# Substitutions in a minibinder against a LytTR-type domain

The target is an HTH LytTR-type domain-containing protein from a Flavobacteriales bacterium.

Target sequence: MMVLRAPLVLRTAHGPQLFDARTLLRFDAEDKYARATTTDGRRIVVLHPLSDLEERLCCGERIGDLLFARTHRSCIVALHHVSGMDKLRNLVFDEHPAAPLSKRAWQELADLLGSLRHRRP

Starting binder: MSIEEYVVKAFLANDLKSLKRGLKIMVRRGKISKKQKEDLEDLAEEHPEVVMEYFELGGTLSRLIKILEEFN

This is the structural model for those sequences.
């Protein structure tokens, strides 16, 4: 039986950790590293700056239908977990704080983000 | 060389034959369950490069088993 569908190794303070990339919601800059937030709300510091995470997650081969994007200088977001966009163009998740979306990222991601305007209940 | 070291070396070499042999011995000795063996084999078969990276970065077999239990 398959336990992990999209395994990803990231370094943590307690050594390397396997994550299921499908459960990663976002990464936020924290000093020189980043903090990963999972869909169940765990926050784990990973010993990777956002630039390294961007290269691994946003620029290489896609992991199935997962889509990570650098939405802000301080944030990478799993777009497949985004449920909408608020009036200020922040990216909205179910039951989690909204993530920032820079003007530049909006312009570069416009086609992908356009569909989110129609997901309002 | 311990059976655990044998198994880790098999993961690092992407040697499924040696891996299956080592994990079978671990089940026989009561160190892991049959399900834990199957989960480890599935990971190595489906994502060999990921599990190799885990061990290359200093991961341990015992932690890997605990990690996999969290995804059940």
């Amino acid at each position: 039986m398959m336990v992990l569908r999209a395994p990803l190794v990231l370094r943590t303070a307690h050594g390397p950790q396997l994550f299921d990339a499908r459960t990663l919601l976002r990464f936020d800059a924290e000093d020189k590293y980043a903090r990963a937030t999972t869909t169940d709300g765990r926050r784990i510091v990973v010993l990777h700056p956002l630039s390294d995470l961007e290269e691994r997650l946003c620029c290489g081969e896609r992991i199935g239908d997962l889509l990570f994007a650098r939405t802000h200088r301080s944030c990478i977001v799993a777009l497949h977990h985004v449920s909408g966009m608020d009036k200020l163009r922040n990216l909205v998740f179910d039951e989690h704080p909204a993530a920032p979306l820079s003007k530049r990222a909006w312009q570069e991601l416009a086609d992908l983000l356009g569909s989110l305007r129609h997901r309002r209940p | 060389m311990s059976i655990e070291e044998y198994v880790v070396k098999a993961f690092l070499a992407n040697d499924l034959k040696s891996l299956k042999r080592g994990l079978k011995i671990m089940v026989r000795r009561g160190k892991i369950s049959k399900k834990q063996k199957e989960d480890l084999e599935d990971l190595a078969e489906e994502h060999p490069e990921v599990v190799m990276e885990y061990f290359e970065l200093g991961g341990t077999l015992s932690r890997l088993i605990k990690i996999l239990e969290e995804f059940n």

All structures and binding effects here are model predictions, so experiments might show something different.

## Helix 5 and the loop before helix 4

We begin with L68F. Its predicted outcome is essentially no change in affinity. Leu68, on binder helix 5, rests against the target's Val3 and Leu4, and phenylalanine keeps only the Leu4 contact. Nearby, binder Ile67 loses target Gln17, and binder Phe71 loses target Phe19 and Asp20. The contacts don't explain why these losses cost so little. The starting design remains the baseline, the best design so far, on which each new mutant is built.

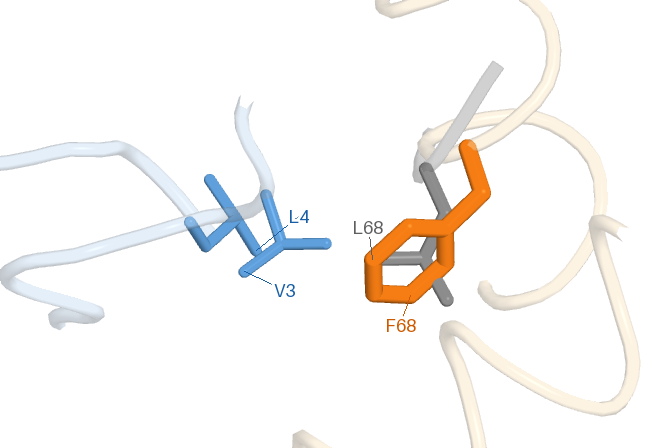
L68F, with the old side chain in gray, the new one in orange, and target Val3 and Leu4 in blue. Each close-up shows one of several predicted models, with close polar atoms joined by dashes; the description keeps to bonds found in a majority of the models.

Consider R63I. Relative to the baseline, predicted affinity is sharply lowered. Arg63, also on helix 5, only grazes the target's His14 and Gln17, yet with isoleucine there the binder cannot be placed reliably on the target. A long polar side chain may suit this polar patch better than a short, branched hydrophobic one, though such light contacts hardly account for the size of the loss.

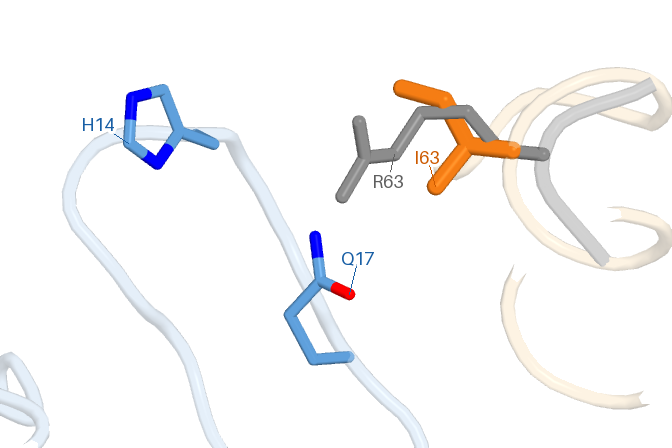
R63I beside target His14 and Gln17.

The D39N/H47F/F71M mutant is expected to gain affinity for the target. On helix 3, Asn39 gives up the contact that aspartate makes with target Val3. In the following loop, Phe47 lies against target Pro7, as histidine does. On helix 5, Met71 keeps the target's Phe19 and Asp20 while trading Val3 and Leu4 for Leu18. A nonpolar ring may suit proline better, and flexible methionine may settle more easily among hydrophobic neighbors, but no single substitution can take the credit. All three enter the baseline.

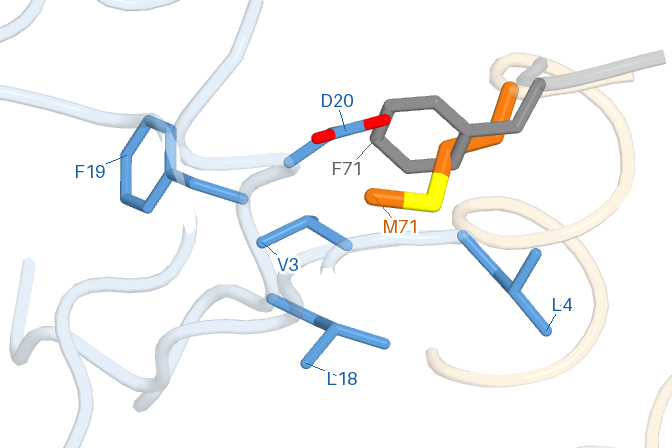
F71M among target Val3, Leu4, Leu18, Phe19 and Asp20.

## Helix 4 and the adjoining loop

If E53H were made, binding would probably be compromised. Glu53, on binder helix 4, leans on target Val9 and forms a salt bridge with target Arg56. Histidine preserves the Val9 contact but has no negative charge to offer the arginine, which likely explains the predicted loss. Glu53 stays.

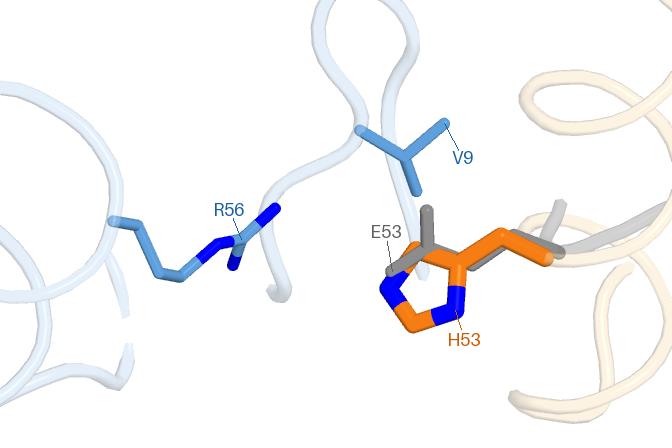
E53H with target Val9 and Arg56.

The F47E mutant's affinity is estimated to be lower than that of the baseline. Both side chains reach target Pro7, so the difference seems to lie in the quality of the contact. An aromatic ring gives proline a broad nonpolar face, whereas glutamate brings a charge that is costly to shield from water. Phe47 is kept.

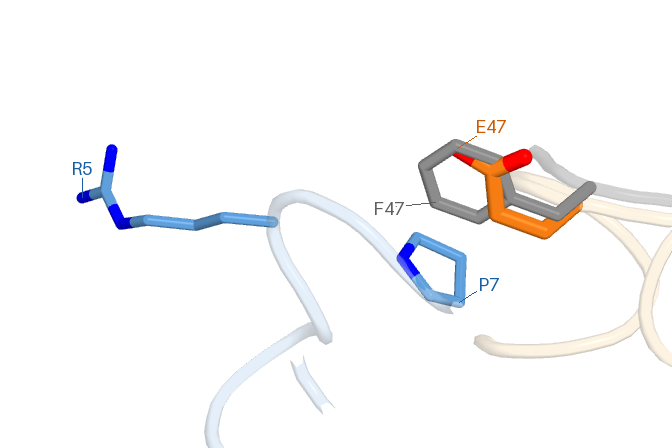
F47E next to target Arg5 and Pro7.

For F47I/E53A/Y54W, the predicted outcome is a large loss of affinity. In the baseline, binder Phe47 covers target Pro7, Glu53 meets target Val9 and Arg56, and Tyr54 rests on target Pro16. The mutant has no dependable bound arrangement to compare. Alanine cannot form the salt bridge, and the other substitutions reshape packing side chains, but their shares of the damage cannot be separated.

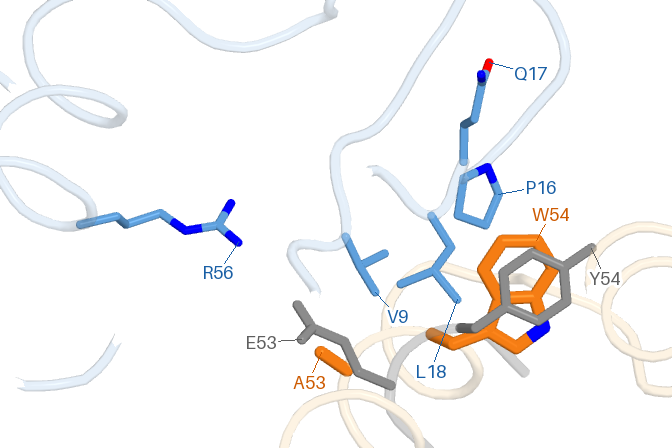
Y54W and E53A with target Val9, Pro16, Gln17, Leu18 and Arg56.

Now take E53V. Modelled affinity falls far below the baseline. Valine still touches target Val9, but the salt bridge to target Arg56 is gone, suggesting again that packing alone is insufficient here. The drop is steeper than with histidine, perhaps because valine is wholly nonpolar and its branched side chain sits poorly in a helix.

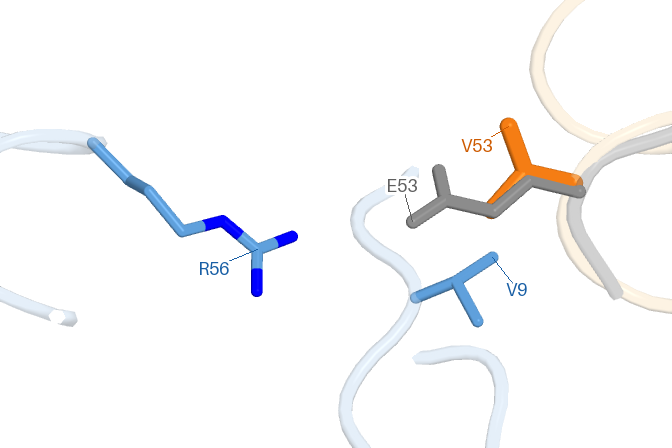
E53V with target Val9 and Arg56.

## Across helices 3 and 4

The D42F mutant is predicted to bind more tightly. Asp42, on helix 3, hydrogen-bonds to the backbone of target Met2 in the starting design, but has no lasting target contact in the current baseline. Phenylalanine packs against that methionine. Binder Asn39 and Leu68 also pick up target Met2, and binder Arg63 gains a hydrogen bond to the backbone of target Pro16. Replacing an idle charge with a hydrophobic ring plausibly gives the target's N-terminal segment a better resting place. Phe42 joins the baseline.

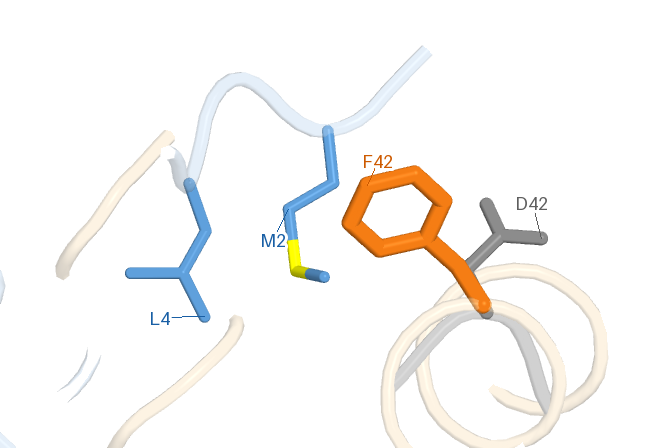
D42F beside target Met2 and Leu4.

With V51A, predicted binding would be about the same. Position 51 lies on helix 4, but neither valine nor alanine engages the target consistently, so trimming it apparently takes nothing from the interface. The baseline keeps Val51.

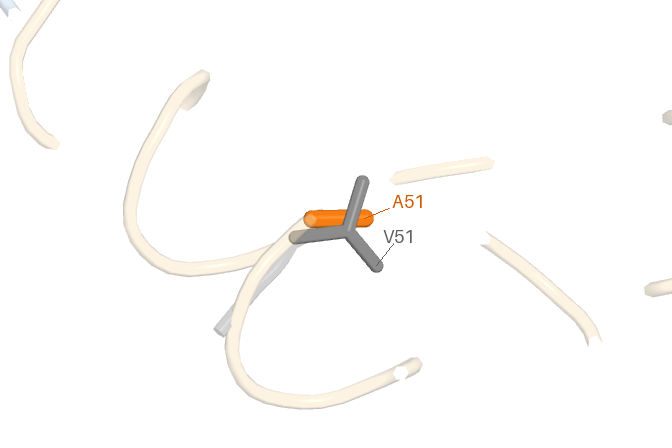
V51A, with no target residue near enough to be drawn.

The affinity of F47T/E53M/L57F is estimated to be far lower than the baseline's. The substitutions remove the ring on target Pro7, erase the charge paired with target Arg56, and enlarge the helix 4 leucine that sits on target Pro16. No trustworthy complex emerges. The loss agrees with earlier results at binder positions 47 and 53, so it tells us little about Phe57 by itself.

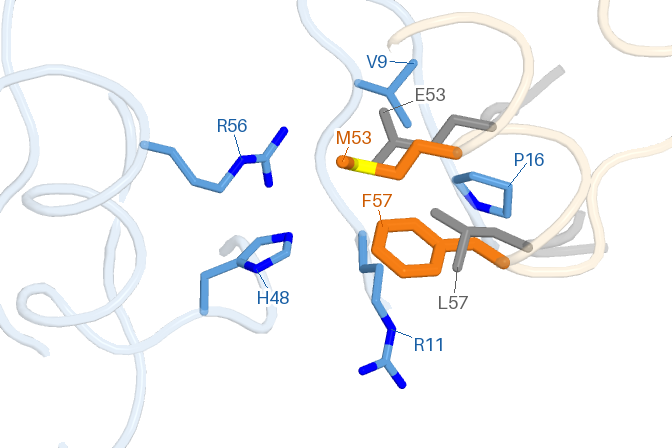
L57F and E53M with target Val9, Arg11, Pro16, His48 and Arg56.

## Around the target's N-terminal segment

Next is L68G. The prediction is a large loss of affinity. Binder Leu68 now contacts target Met2, while glycine merely brushes target Val3. The surrounding interface shifts: binder Asn39 moves from target Met2 to Val3, and binder Leu43 and Met71 gain target Leu4 and Asp20, respectively. Meanwhile, binder Arg63 loses its hydrogen bond to target Pro16, and binder Ile67 leaves target Gln17. Since phenylalanine is tolerated here in the starting design, the position may need hydrophobic bulk more than leucine specifically. Glycine may also loosen helix 5.

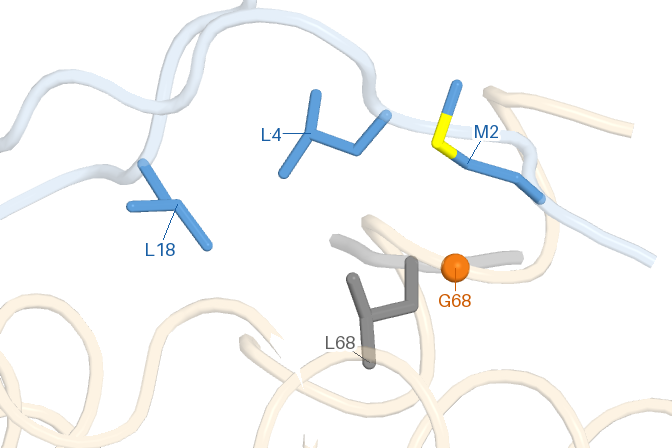
L68G near target Met2, Leu4 and Leu18.

Consider L43Y, which lowers computed affinity relative to the baseline. Leu43, on helix 3, nestles against target Leu18, whereas tyrosine reaches target Pro7 instead. Binder Asn39 and Leu68 lose target Met2, and binder Met71 exchanges target Leu4 for Asp20. The larger, more polar side chain seems to disturb a hydrophobic cluster that leucine fits well, and Leu43 stays.

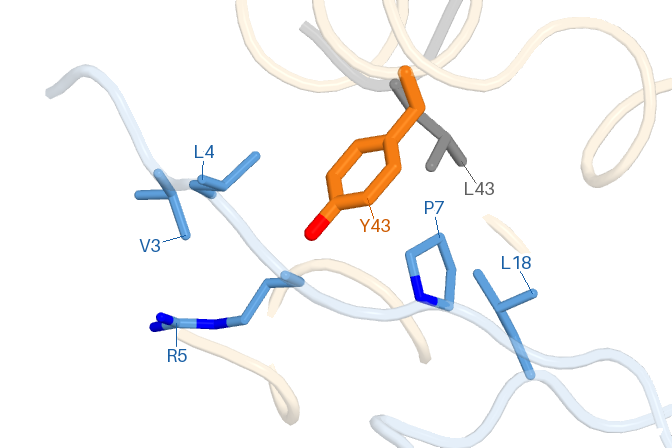
L43Y among target Val3, Leu4, Arg5, Pro7 and Leu18.

## Around the target's Pro16 and Arg56

The L57K mutant is expected to lose much of its affinity. Binder Leu57 offers a nonpolar surface to target Pro16, and with lysine the binder finds no convincing placement. A likely cost is putting a charge into a hydrophobic contact. Repulsion from the target's nearby Arg11 and Arg56 could add to it, though there is no reliable structure to check this against.

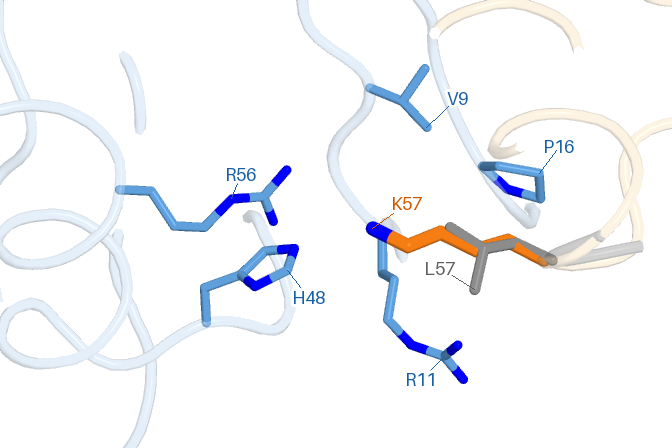
L57K laid onto the baseline's pose, with target Val9, Arg11, Pro16, His48 and Arg56.

Making E53Q would probably weaken binding, according to the prediction. Glutamine has nearly the shape of glutamate without the charge, which makes this an informative comparison. It forms no salt bridge and only skims the target's Val9 and Arg56. Together with histidine and valine, it points to the negative charge as the feature that matters at binder position 53.

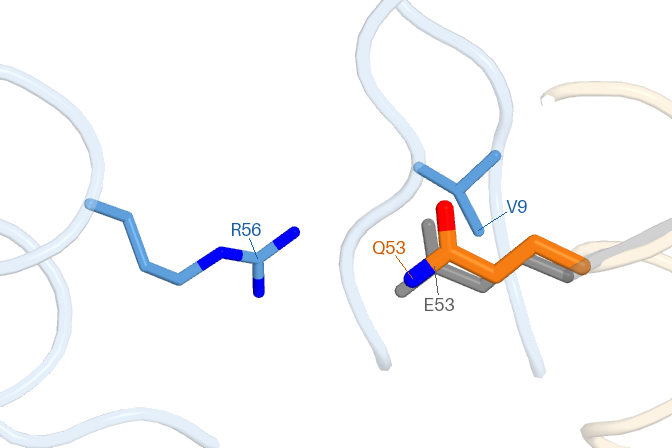
E53Q with target Val9 and Arg56.

For N39Y/F42W/R63H, estimated affinity is far below that of the baseline. Binder Tyr39 and Trp42 both keep target Met2 and add Leu4, and Tyr39 also hydrogen-bonds to that leucine's backbone. However, binder Arg63 in the baseline lies against target His14 and hydrogen-bonds to the backbones of His14 and Pro16, while the shorter histidine makes only glancing contact there. Binder Leu43 also loses target Leu18, and binder Leu68 loses target Met2. The R63I result makes the missing arginine a reasonable suspect, but the bulkier rings may contribute too.

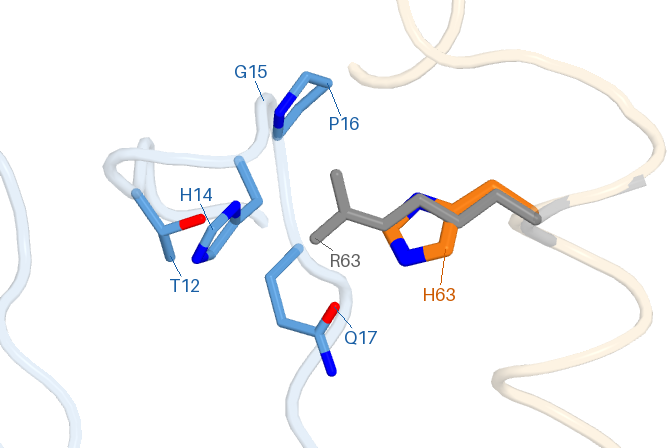
R63H beside target Thr12, His14, Gly15, Pro16 and Gln17.

## Along the target's strands

For V50A, the predicted outcome is a gain of affinity. On helix 4, alanine touches target Pro7 just as valine does. The difference appears in its neighbors: binder Phe47 now reaches target Leu4, and binder Tyr54 reaches target Val9. The smaller side chain may let the surfaces settle closer, so that the surrounding rings pack more fully. Ala50 is carried into the baseline.

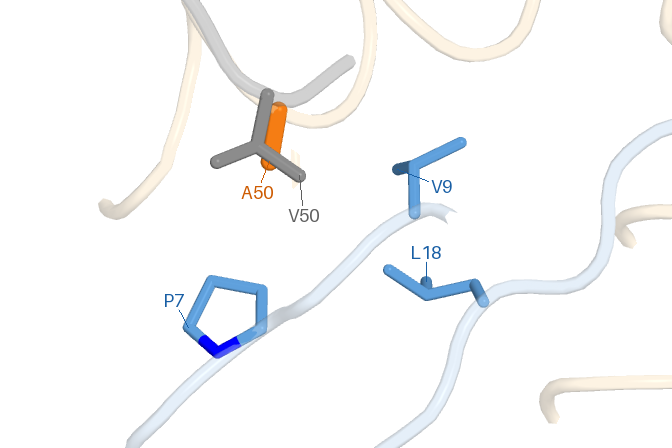
V50A facing target Pro7, Val9 and Leu18.

Take N39S/G59L/I67M. Relative to the new baseline, predicted affinity is greatly reduced. Before the change, binder Asn39 has no persistent target contact, Gly59 lightly touches target Pro16, and Ile67 sits against target Gln17 and Leu18. Afterward, the binder's position is too uncertain to read contacts from. Leucine may strain the loop between helices 4 and 5, where glycine allows unusual backbone angles, or methionine may fit the strand less well. This mutant cannot distinguish the possibilities, and none of its substitutions is kept.

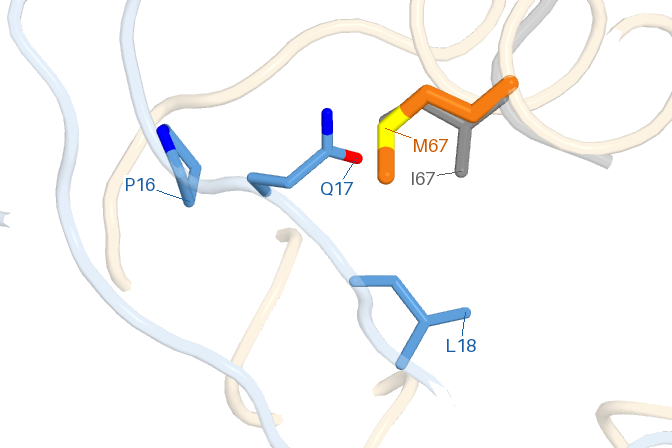
I67M laid onto the baseline's pose, with target Pro16, Gln17 and Leu18.

## Helices 1 and 2

The K24R mutant is expected to keep roughly the baseline's affinity. This helix 2 substitution preserves a positive charge, and neither side chain makes sustained contact with the target, so there is little for it to alter. Lys24 is retained.

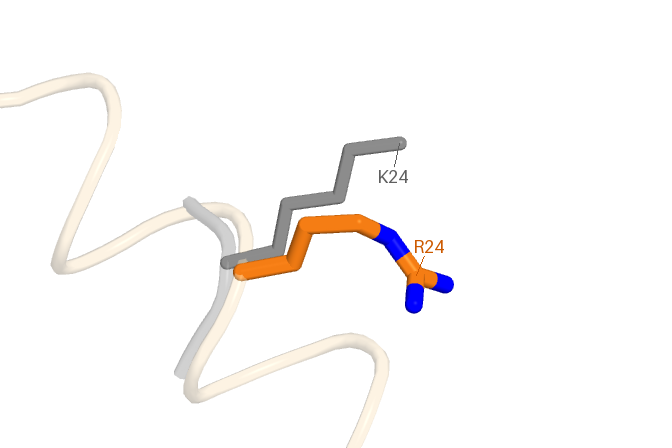
K24R, with no target residue close enough to show.

If A13K were made, modelled binding would probably be unaffected. Lysine adds length and charge to helix 1, but like alanine it has no regular partner on the target, which presumably explains the indifference. Ala13 remains.

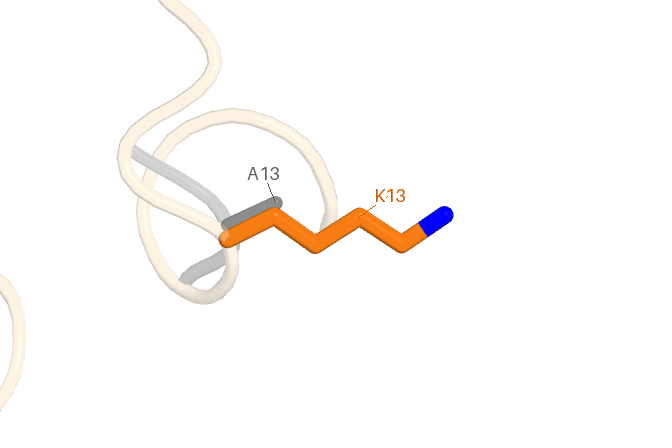
A13K, with no target residue within drawing range.

## The complex as a whole

The best design carries D39N/D42F/H47F/V50A/F71M. It is predicted to bind far better than the starting design, and its interface is modelled with confidence.

Final binder: MSIEEYVVKAFLANDLKSLKRGLKIMVRRGKISKKQKENLEFLAEEFPEAVMEYFELGGTLSRLIKILEEMN

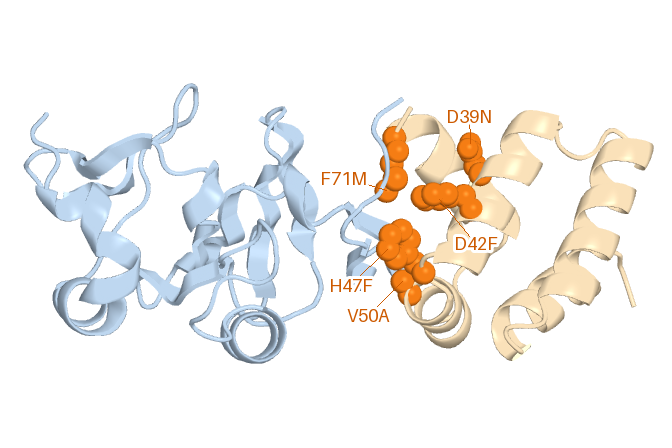
The final complex, with the target in pale blue, the binder in pale orange, and side chains that differ from the start as orange spheres.

## What this target wants from a binder

The predictions favor a closely fitted, largely hydrophobic surface over the target's strands. Binder Phe47 covers target Leu4, Arg5 and Pro7, with a small Ala50 beside it. Binder Tyr54 spans target Val9 and Pro16, and binder Leu57 also meets that proline. The binder's Leu43, Ile67 and Met71 gather around target Leu18. Positions 54, 67 and 71 are never changed alone, so their preferences are less certain.

Polar anchors complete the site. The predictions favor glutamate at binder position 53, paired with target Arg56, and arginine at 63, reaching the backbone of target Pro16. They also favor phenylalanine over aspartate at 42 and a bulky hydrophobic residue at 68, although neither holds a steady target contact in the final model.

The changes to avoid, on this computed evidence, are neutralizing Glu53, shortening Arg63, placing glutamate at 47 or lysine at 57 against the target's prolines, enlarging Leu43 to tyrosine, and cutting Leu68 back to glycine. The substitutions tried at binder positions 13, 24 and 51, which lack lasting target contacts, make little predicted difference.